Designing a minibinder against a clostridial YlbF family regulator

An isoleucine stood out at this site on the YlbF family regulator from Clostridia, a greasy side chain on a helix rich in polar and charged ones. A 66-residue minibinder was modelled against it and altered one candidate at a time. Structures and outcomes alike were computed rather than measured, with each effect taken from a comparison of predicted interfaces.

Target sequence: MAKDAITMFKEAAAQLQREEAYLALEGTRKKNDEDEALQQLIGDFNLARIDLNSELSKSADKDQDKVNELNVKVNQLYNDIMANQSMAAYNEAKAELESVMNYVNAIINTAVNGGDPMTVEEPQQGGCSGSCASCSGCH

Starting binder: QLEGKSQQEEYELMRRFYRALREGDVEEAKRILSSLSDSDRAEFMRSLEQFYYPRRFRRKIRRLLR

In silico complex, binder last:
């Protein structure tokens, strides 16, 4: 029985889960979850952000020195998180998978617009596309 | 947005809860959650999950409140 396009897409997506770009991302995601130093940094960052937002929400009793100190602390913690080796590996693996997804999207878009999907070359652009979930609290 | 609370009150509650979790103060964490209606509790947890790595955070909550 001949396969239709939807079945072939499901099979291709399942194959993607077995390829190195996906497996590397999953490995770095697990390593991030197990990196206690990184999790401590994220916890400190989140608490500092909560403290900052709490102080900023005061209408009459805002302590500007505390706001300034918390802003500095938030910025330093953000930089520490981004410099963490587990986080850096995760961000790199995420960018690699996003490149694969950009290629897949270019293939599909070419086909639905009447072009030949077999001629599509891998895009050189590595930027975050709309499929990237980058709106967590650690933006 | 929690029912009947200002934004300042919501942030203070989130700060107390997060600190309680970090310090292992299970009773304070339970007290805070028990003070909320079911719908407010769901919204409160959603606000906390806006931070990076929500699965680990959720596992911590379940472990501390068992």
């Amino acid at each position: 029985m001949a396969k239709d396009a939807i079945t072939m897409f499901k099979e291709a997506a399942a194959q993607l889960q077995r390829e190195e770009a996906y497996l590397a991302l999953e490995g770095t995601r697990k390593k991030n979850d197990e990196d206690e130093a990184l999790q401590q940094l994220i916890g400190d960052f989140n608490l500092a952000r909560i403290d900052l937002n709490s102080e900023l929400s005061k209408s009459a009793d805002k302590d500007q020195d505390k706001v300034n100190e918390l802003n500095v602390k938030v910025n330093q913690l953000y930089n520490d998180i981004m410099a963490n080796q587990s986080m850096a590996a995760y961000n790199e693996a995420k960018a690699e998978l996003e490149s694969v997804m950009n290629y897949v999207n270019a293939i599909i878009n070419t086909a639905v617009n009447g072009g030949d999907p077999m001629t599509v070359e891998e895009p050189q652009q590595g930027g975050c596309s709309g499929s990237c979930a980058s709106c967590s609290g650690c933006h | 947005q929690l029912e009947g609370k200002s934004q300042q009150e919501e942030y203070e509650l989130m700060r107390r809860f997060y600190r309680a979790l970090r310090e292992g103060d299970v009773e304070e964490a339970k007290r805070i959650l028990s003070s909320l209606s079911d719908s407010d509790r769901a919204e409160f947890m959603r606000s906390l999950e806006q931070f990076y790595y929500p699965r680990r955070f959720r596992r911590k909550i379940r472990r501390l409140l068992r």

That isoleucine was the target's I50, and binder residues Y18 and F51 both rested on it. Along the binder's first helix, Y11 lay against target N53 and S54, while R15 and R22 formed salt bridges with target D51 and D44. Each candidate was built on the working design, the best binder up to that point, and compared with it.

The Q8G substitution in helix 1 was predicted to be neutral with respect to affinity. The glutamine had hydrogen-bonded to target S54 and S57 and leaned on K58, whereas glycine only grazed the serines. Those polar contacts apparently contributed little. The working design kept Q8.

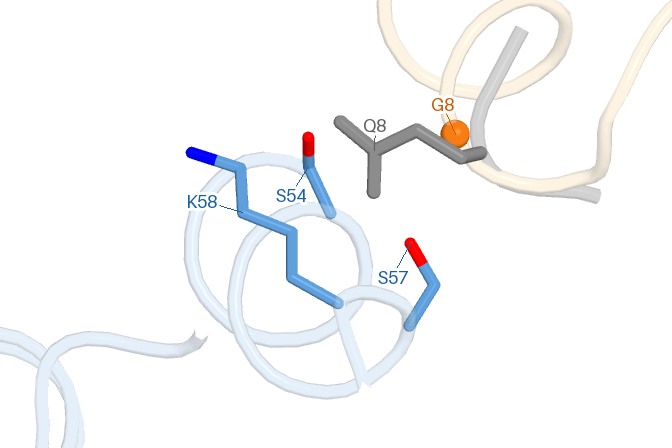
Q8G beside target S54, S57 and K58, with the old side chain in gray, the new one in orange and the target's residues in blue. In every panel, a dashed line is a polar contact in that particular model; the discussion ignores those that don't recur across predictions.

Summed up in a word, the prediction for R59Q in helix 4 was better. The arginine had only brushed target D33, and the glutamine had no lasting contact. Binder R22 newly packed against target L47, but the contacts offered no clear explanation. R59Q was carried forward.

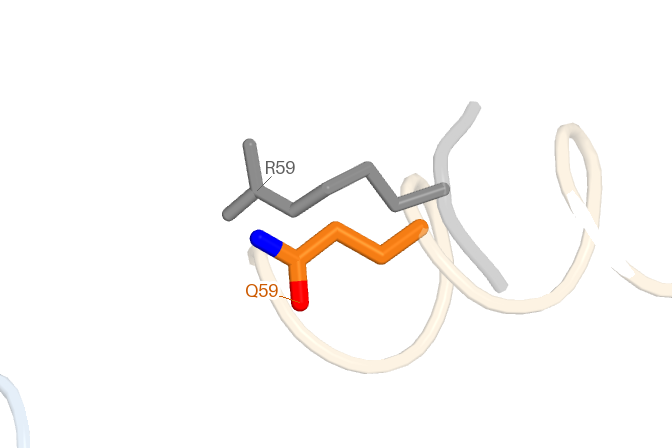
R59Q, with the old binder laid onto the new pose and no target residue close enough to draw.

Y52K, in the loop after helix 3, left the binder about equally potent in the model. Both residues hydrogen-bonded to target N46 through the backbone, which may be why the side chain mattered little. Binder R19 and R55 picked up packing on target L47 and D33, to no net benefit. Y52 stayed.

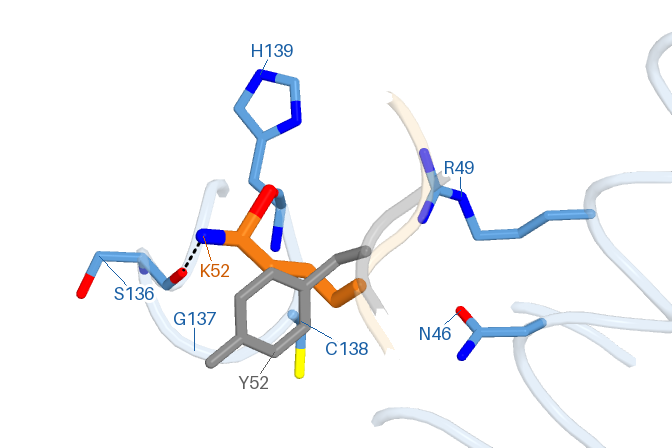
Y52K with target N46, R49 and S136 through H139.

F51Y, in helix 3, was predicted to favor complex formation. Phenylalanine had packed on target R49, I50 and N53. Tyrosine held on to R49 and I50, reached N46 and hydrogen-bonded to N53. A ring bearing a hydroxyl plausibly suited a greasy spot with a polar rim. The change joined the working design.

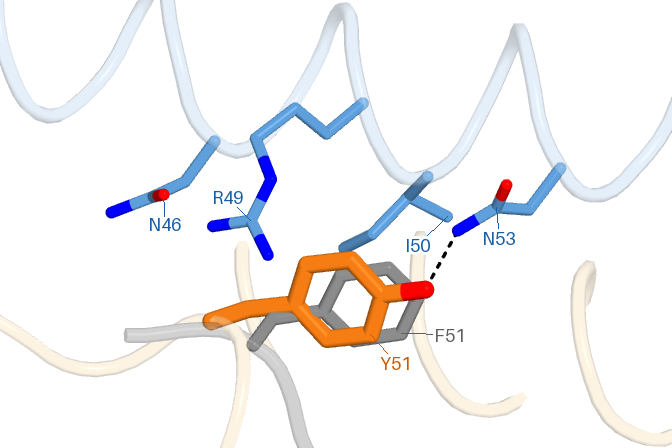
F51Y with target N46, R49, I50 and N53.

Given R15K in helix 1, the model expected diminished binding. Lysine preserved the salt bridge to target D51 and added packing on I50, so no lost contact accounted for this. Arginine's broader charged group may have paired better with the aspartate, and R15 was retained.

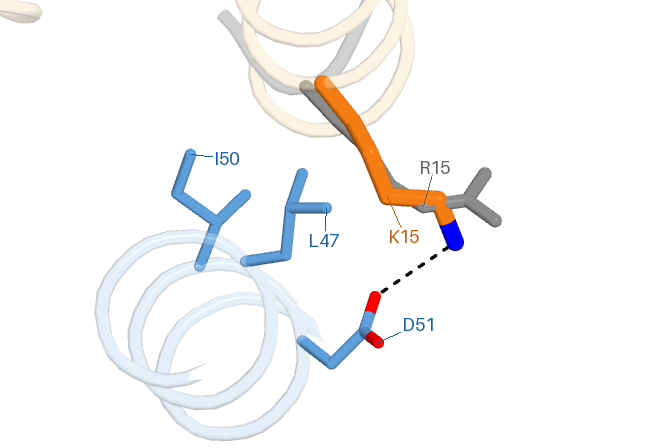
R15K with target L47, I50 and D51.

Together, M14F in helix 1 and R56T in the loop sharply reduced predicted affinity. Phenylalanine packed on target I50, which methionine had scarcely reached. Threonine lost the arginine's salt bridge to target E36 and its packing on Q39, only skimming D33 and Q39. Either that loss or the added bulk could have been responsible. Neither change was kept.

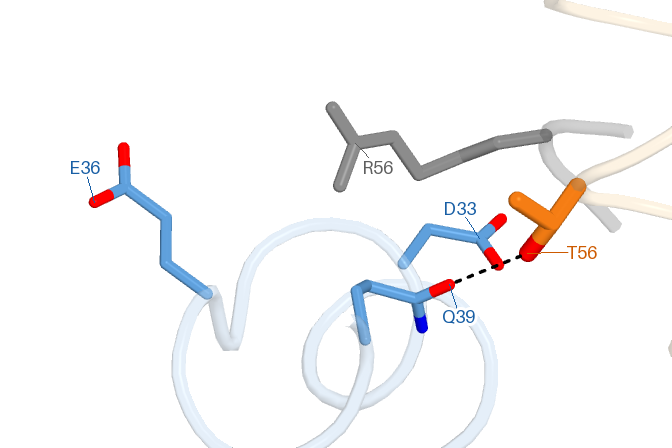
R56T with target D33, E36 and Q39.

For R19K in helix 1, the one-word forecast was neutral. Arginine had just grazed target L47 and lysine made no consistent contact, as might be expected at the edge of an interface. R19 stayed.

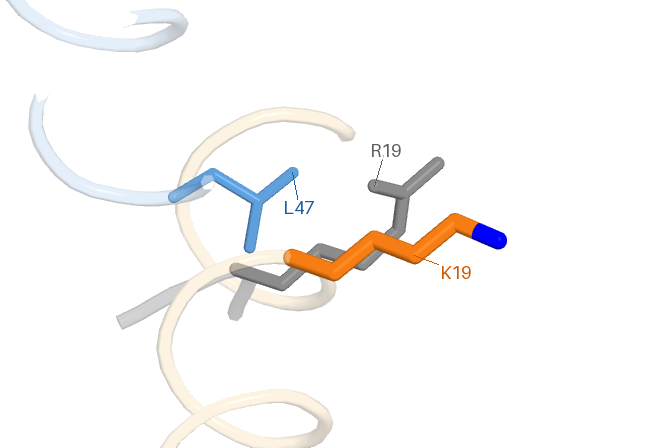
R19K beside target L47.

Y11E with R22K, both in helix 1, rendered the binder far less potent in the model, and no reliable pose emerged. Y11 had covered target N53 and S54. R22 had hydrogen-bonded to the side chain and backbone of target Q40, packed along G43, D44 and L47, and paired with the charge of D44. Disturbing two separate points along the helix may have unseated it. Both changes were dropped.

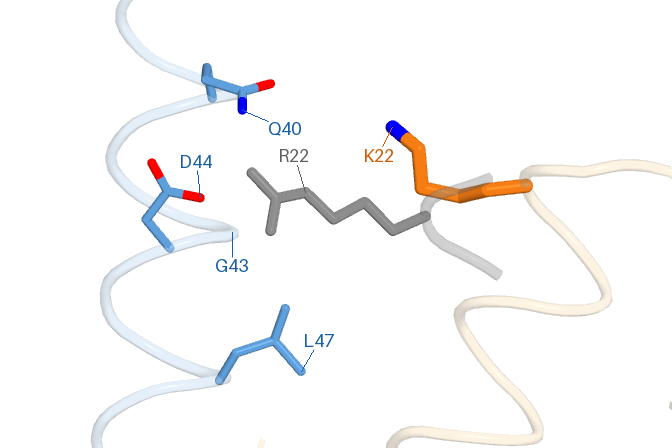
R22K with target Q40, G43, D44 and L47, the variant laid onto the earlier design's pose.

Q7H and R22M in helix 1, with Y53F in the loop, were predicted to leave complex formation essentially unaffected. Histidine loosened the packing of Q7 on target S57, and neither ring at binder position 53 engaged the target steadily. Methionine gave up the polar bonds to target Q40 and D44 but still lay on G43 and L47. The salt bridge thus seemed dispensable, at least in this combination. None of the changes was adopted.

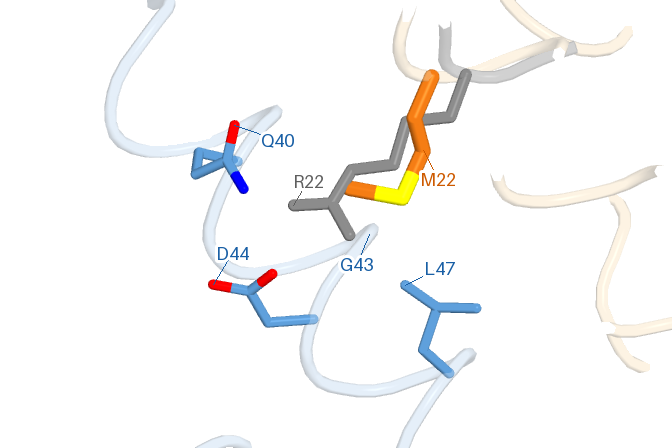
R22M with target Q40, G43, D44 and L47.

With R22K alone, the model expected weaker binding. Lysine kept the salt bridge to target D44, a hydrogen bond to Q40 and contact with G43, but lost the bond to the Q40 backbone and the packing on D44 and L47. Read alongside the methionine result, this suggested that covering the surface toward L47 counted for more than charge alone. R22 remained.

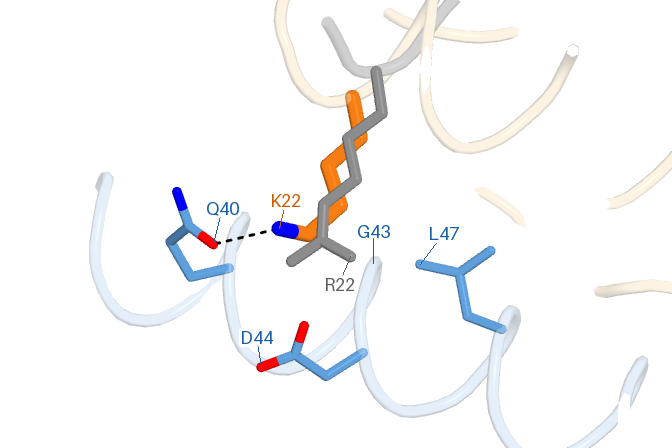
R22K with target Q40, G43, D44 and L47.

The P54E substitution in the loop reduced predicted affinity. Proline had packed on target Q39 and I42, and glutamate retained only I42, although binder R22 gained a hydrogen bond to the backbone of target G43. Proline's rigidity may have shaped the loop, and a charge is a poor partner for isoleucine. P54 was kept.

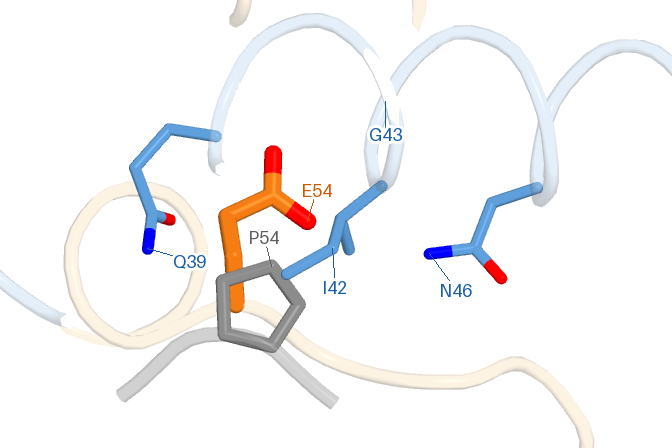
P54E with target Q39, I42, G43 and N46.

In a word, Q7E with R22F in helix 1 was computed to be worse. Glutamate packed on target S57 as glutamine had. Phenylalanine lay on target Q40 and G43 but lost the arginine's polar bonds and its reach to L47, while binder R15 gained packing on target I50. The loss at position 22 was a plausible cause, though the added negative charge could not be excluded. The pair was discarded.

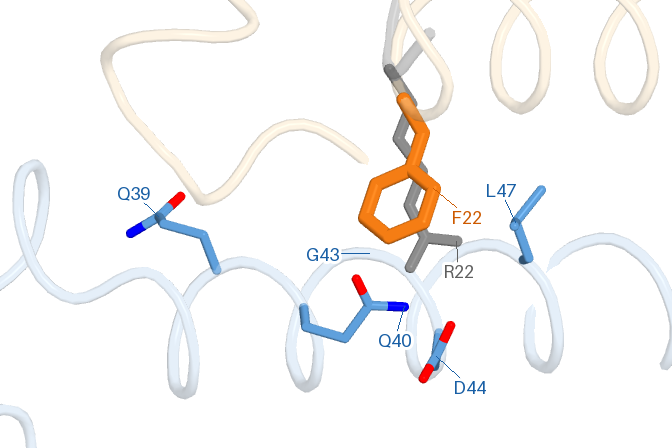
R22F with target Q39, Q40, G43, D44 and L47.

Y11W in helix 1, with Y53F and R56D in the loop, made the binder more potent in the model, and the pose shifted. Tryptophan kept the packing on target N53 and S54, extended to I50 and hydrogen-bonded to S57. F53 settled among target F45, Y78, I81 and M82, a hydrophobic pocket well suited to a ring, with its backbone bonded to N46. D56 traded the arginine's contacts with target E36 and Q39 for packing and a hydrogen bond on Y90.

Binder K60 also gained a salt bridge to target D33, and Y51 a backbone bond to R49, while Q7 and Y18 lost some contacts. Y53F had not reached the pocket when tried earlier, so the gain could be credited only to the set. All three changes were carried forward.

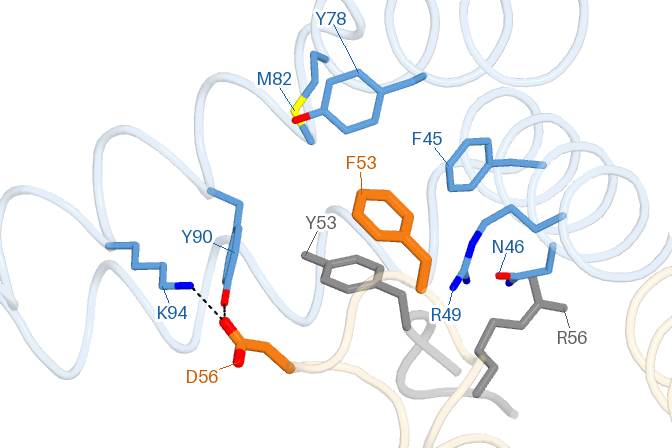
Y53F and R56D with target F45, N46, R49, Y78, M82, Y90 and K94.

Q7K with R22L, in helix 1, was predicted to strongly disfavor complex formation. Lysine lost the faint contact with target S57. Leucine packed on target G43 and L47 but could not form the salt bridge to D44, so touching L47 was evidently no guarantee. The pose moved, and despite new contacts for binder R15 and Y18, W11 lost its bond to target S57 and F53 slipped off F45. The working design was unchanged.

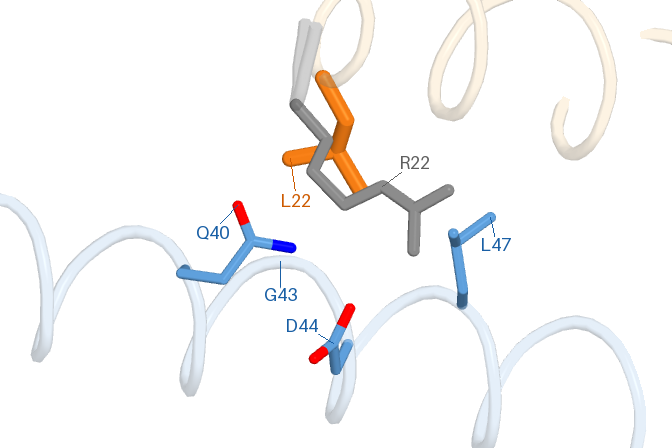
R22L with target Q40, G43, D44 and L47.

Given Q7H and W11D in helix 1 and F53W in the loop, the model expected greatly diminished binding. Histidine only skimmed target N53 and S57, and W53 touched the same pocket residues as phenylalanine. Aspartate met target I50 and hydrogen-bonded to S54 but gave up the ring's broad coverage and its bond to S57. This echoed the candidate containing Y11E and pointed to position 11, although crowding of the pocket was also possible. Nothing was kept.

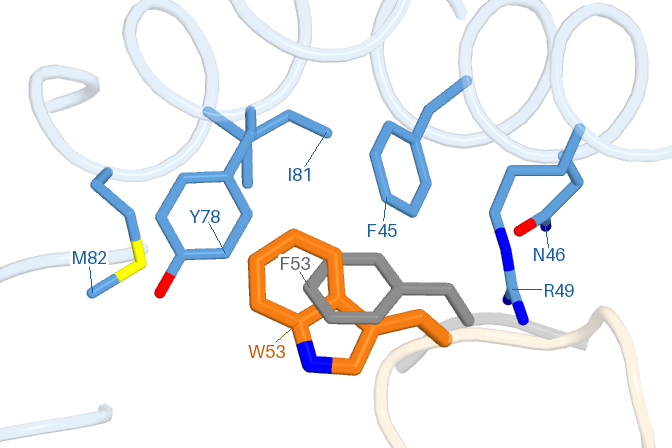
F53W with target F45, N46, R49, Y78, I81 and M82.

Y51M in helix 3, F53I in the loop and R63E in helix 4 together cut predicted affinity severely. In a shifted pose, methionine lay on target N46 and I50, having lost the tyrosine's hold on R49 and N53. Isoleucine was out of the pocket, just grazing target N46. Glutamate ended the salt bridge to target D33, and binder K60 lost its own as well. The emptied pocket and charge repulsion were both plausible causes. The set was rejected.

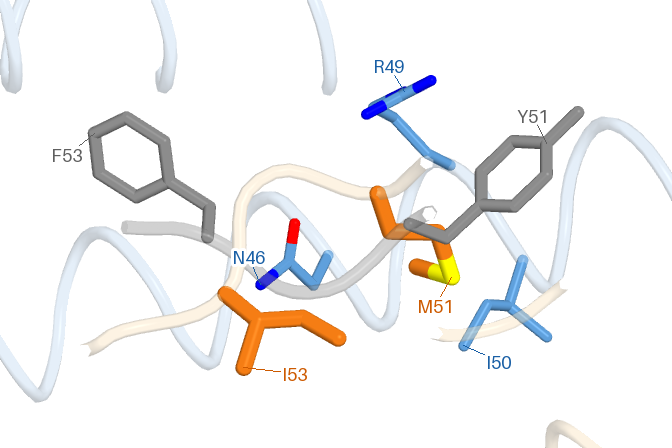
F53I and Y51M with target N46, R49 and I50, the old binder laid onto the new pose.

For Y18T in helix 1 with K60H in helix 4, the model's verdict was better. Threonine stayed on target N46 and L47 but left I50. Histidine gave up the salt bridge to target D33 and the hydrogen bond to Q39, lightly touching Q39, I42 and N46. Elsewhere, binder W11, R22 and Y52 gained packing on target S57, D44 and I50, respectively, while Q8 and P54 lost contacts. Perhaps the trimmed side chains let their neighbors settle closer. Both changes were adopted.

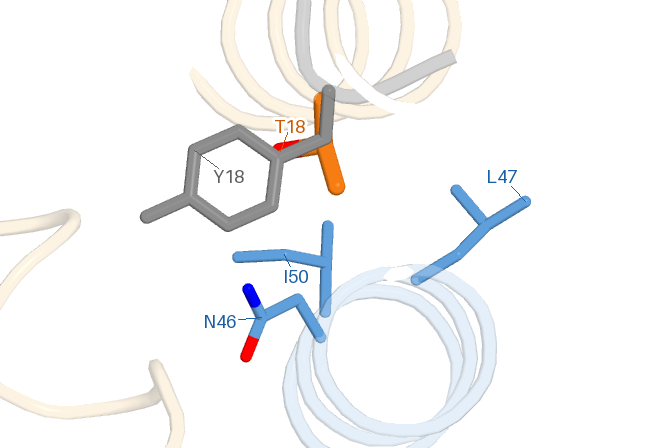
Y18T with target N46, L47 and I50.

M14A in helix 1 left the binder about as potent as before in the model. Alanine still packed on target I50, suggesting that a small nonpolar group sufficed. Binder R55 and D56 lost hydrogen bonds to target N32 and Y90, and R22 its packing on D44, at no evident cost. M14 stayed.

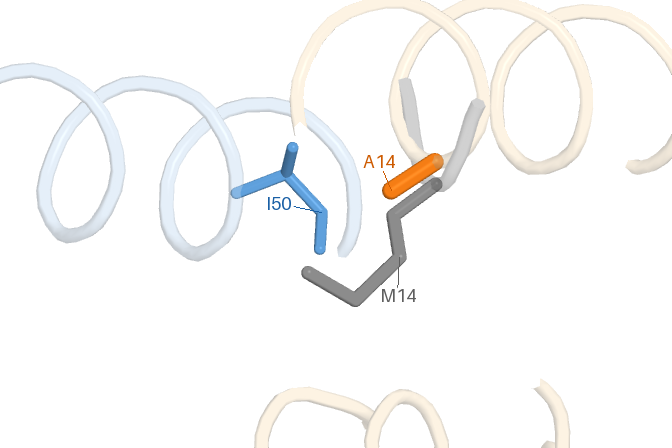
M14A beside target I50.

F53Y in the loop with R63Y in helix 4 was predicted to favor complex formation. Y53 remained against target F45, Y78, I81 and M87 and kept its backbone bond to N46, losing M82. Y63 still packed on target D33 but exchanged the salt bridge and the bond to Q39 for a hydrogen bond to the D33 backbone. Binder Q59 now bonded to target D33, and H60 bonded to Q39 and packed on I42. A better seated helix 4 may explain the gain, though neither change was tested alone. Both were kept.

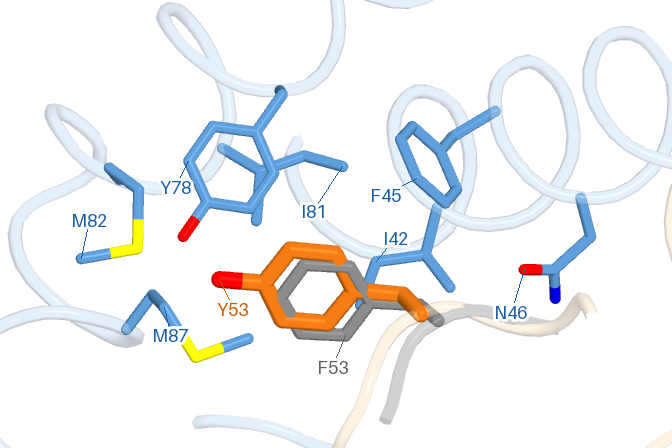
F53Y with target I42, F45, N46, Y78, I81, M82 and M87.

That candidate was the best overall, with a confidently modelled interface and far better predicted binding than the start. It carried Y11W, Y18T, F51Y, R56D, R59Q, K60H and R63Y. Position 53 had returned to tyrosine, now seated in the pocket.

Final binder: QLEGKSQQEEWELMRRFTRALREGDVEEAKRILSSLSDSDRAEFMRSLEQYYYPRDFRQHIRYLLR

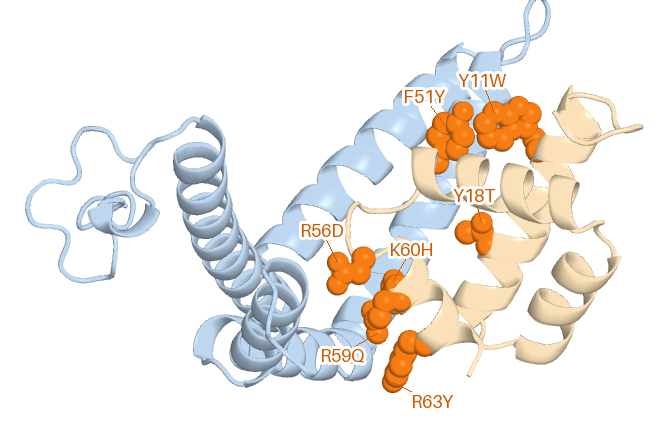
The final complex, with the target in pale blue, the binder in pale orange and the side chains that differ from the start as orange spheres.

The predictions favored aromatic side chains at three binder positions: tryptophan at 11 across target I50, N53, S54 and S57, tyrosine at 51 beside I50 and N53, and tyrosine or phenylalanine at 53 in the pocket around F45, Y78 and I81. Arginine was preferred to lysine at binder positions 15 and 22, facing target D51 and D44, and proline to glutamate at 54. In combination, the model also favored threonine at 18, aspartate at 56 near target R29 and Y90, and uncharged hydrogen-bonding residues at 59, 60 and 63 along target D33 and Q39. Binder positions 8, 19 and 52 tolerated the replacements tried, and 14 accepted alanine. The changes to avoid, on evidence from combined changes only, were acidic residues at 11 or 63, leucine or phenylalanine at 22, and the loss of the rings at 51 and 53.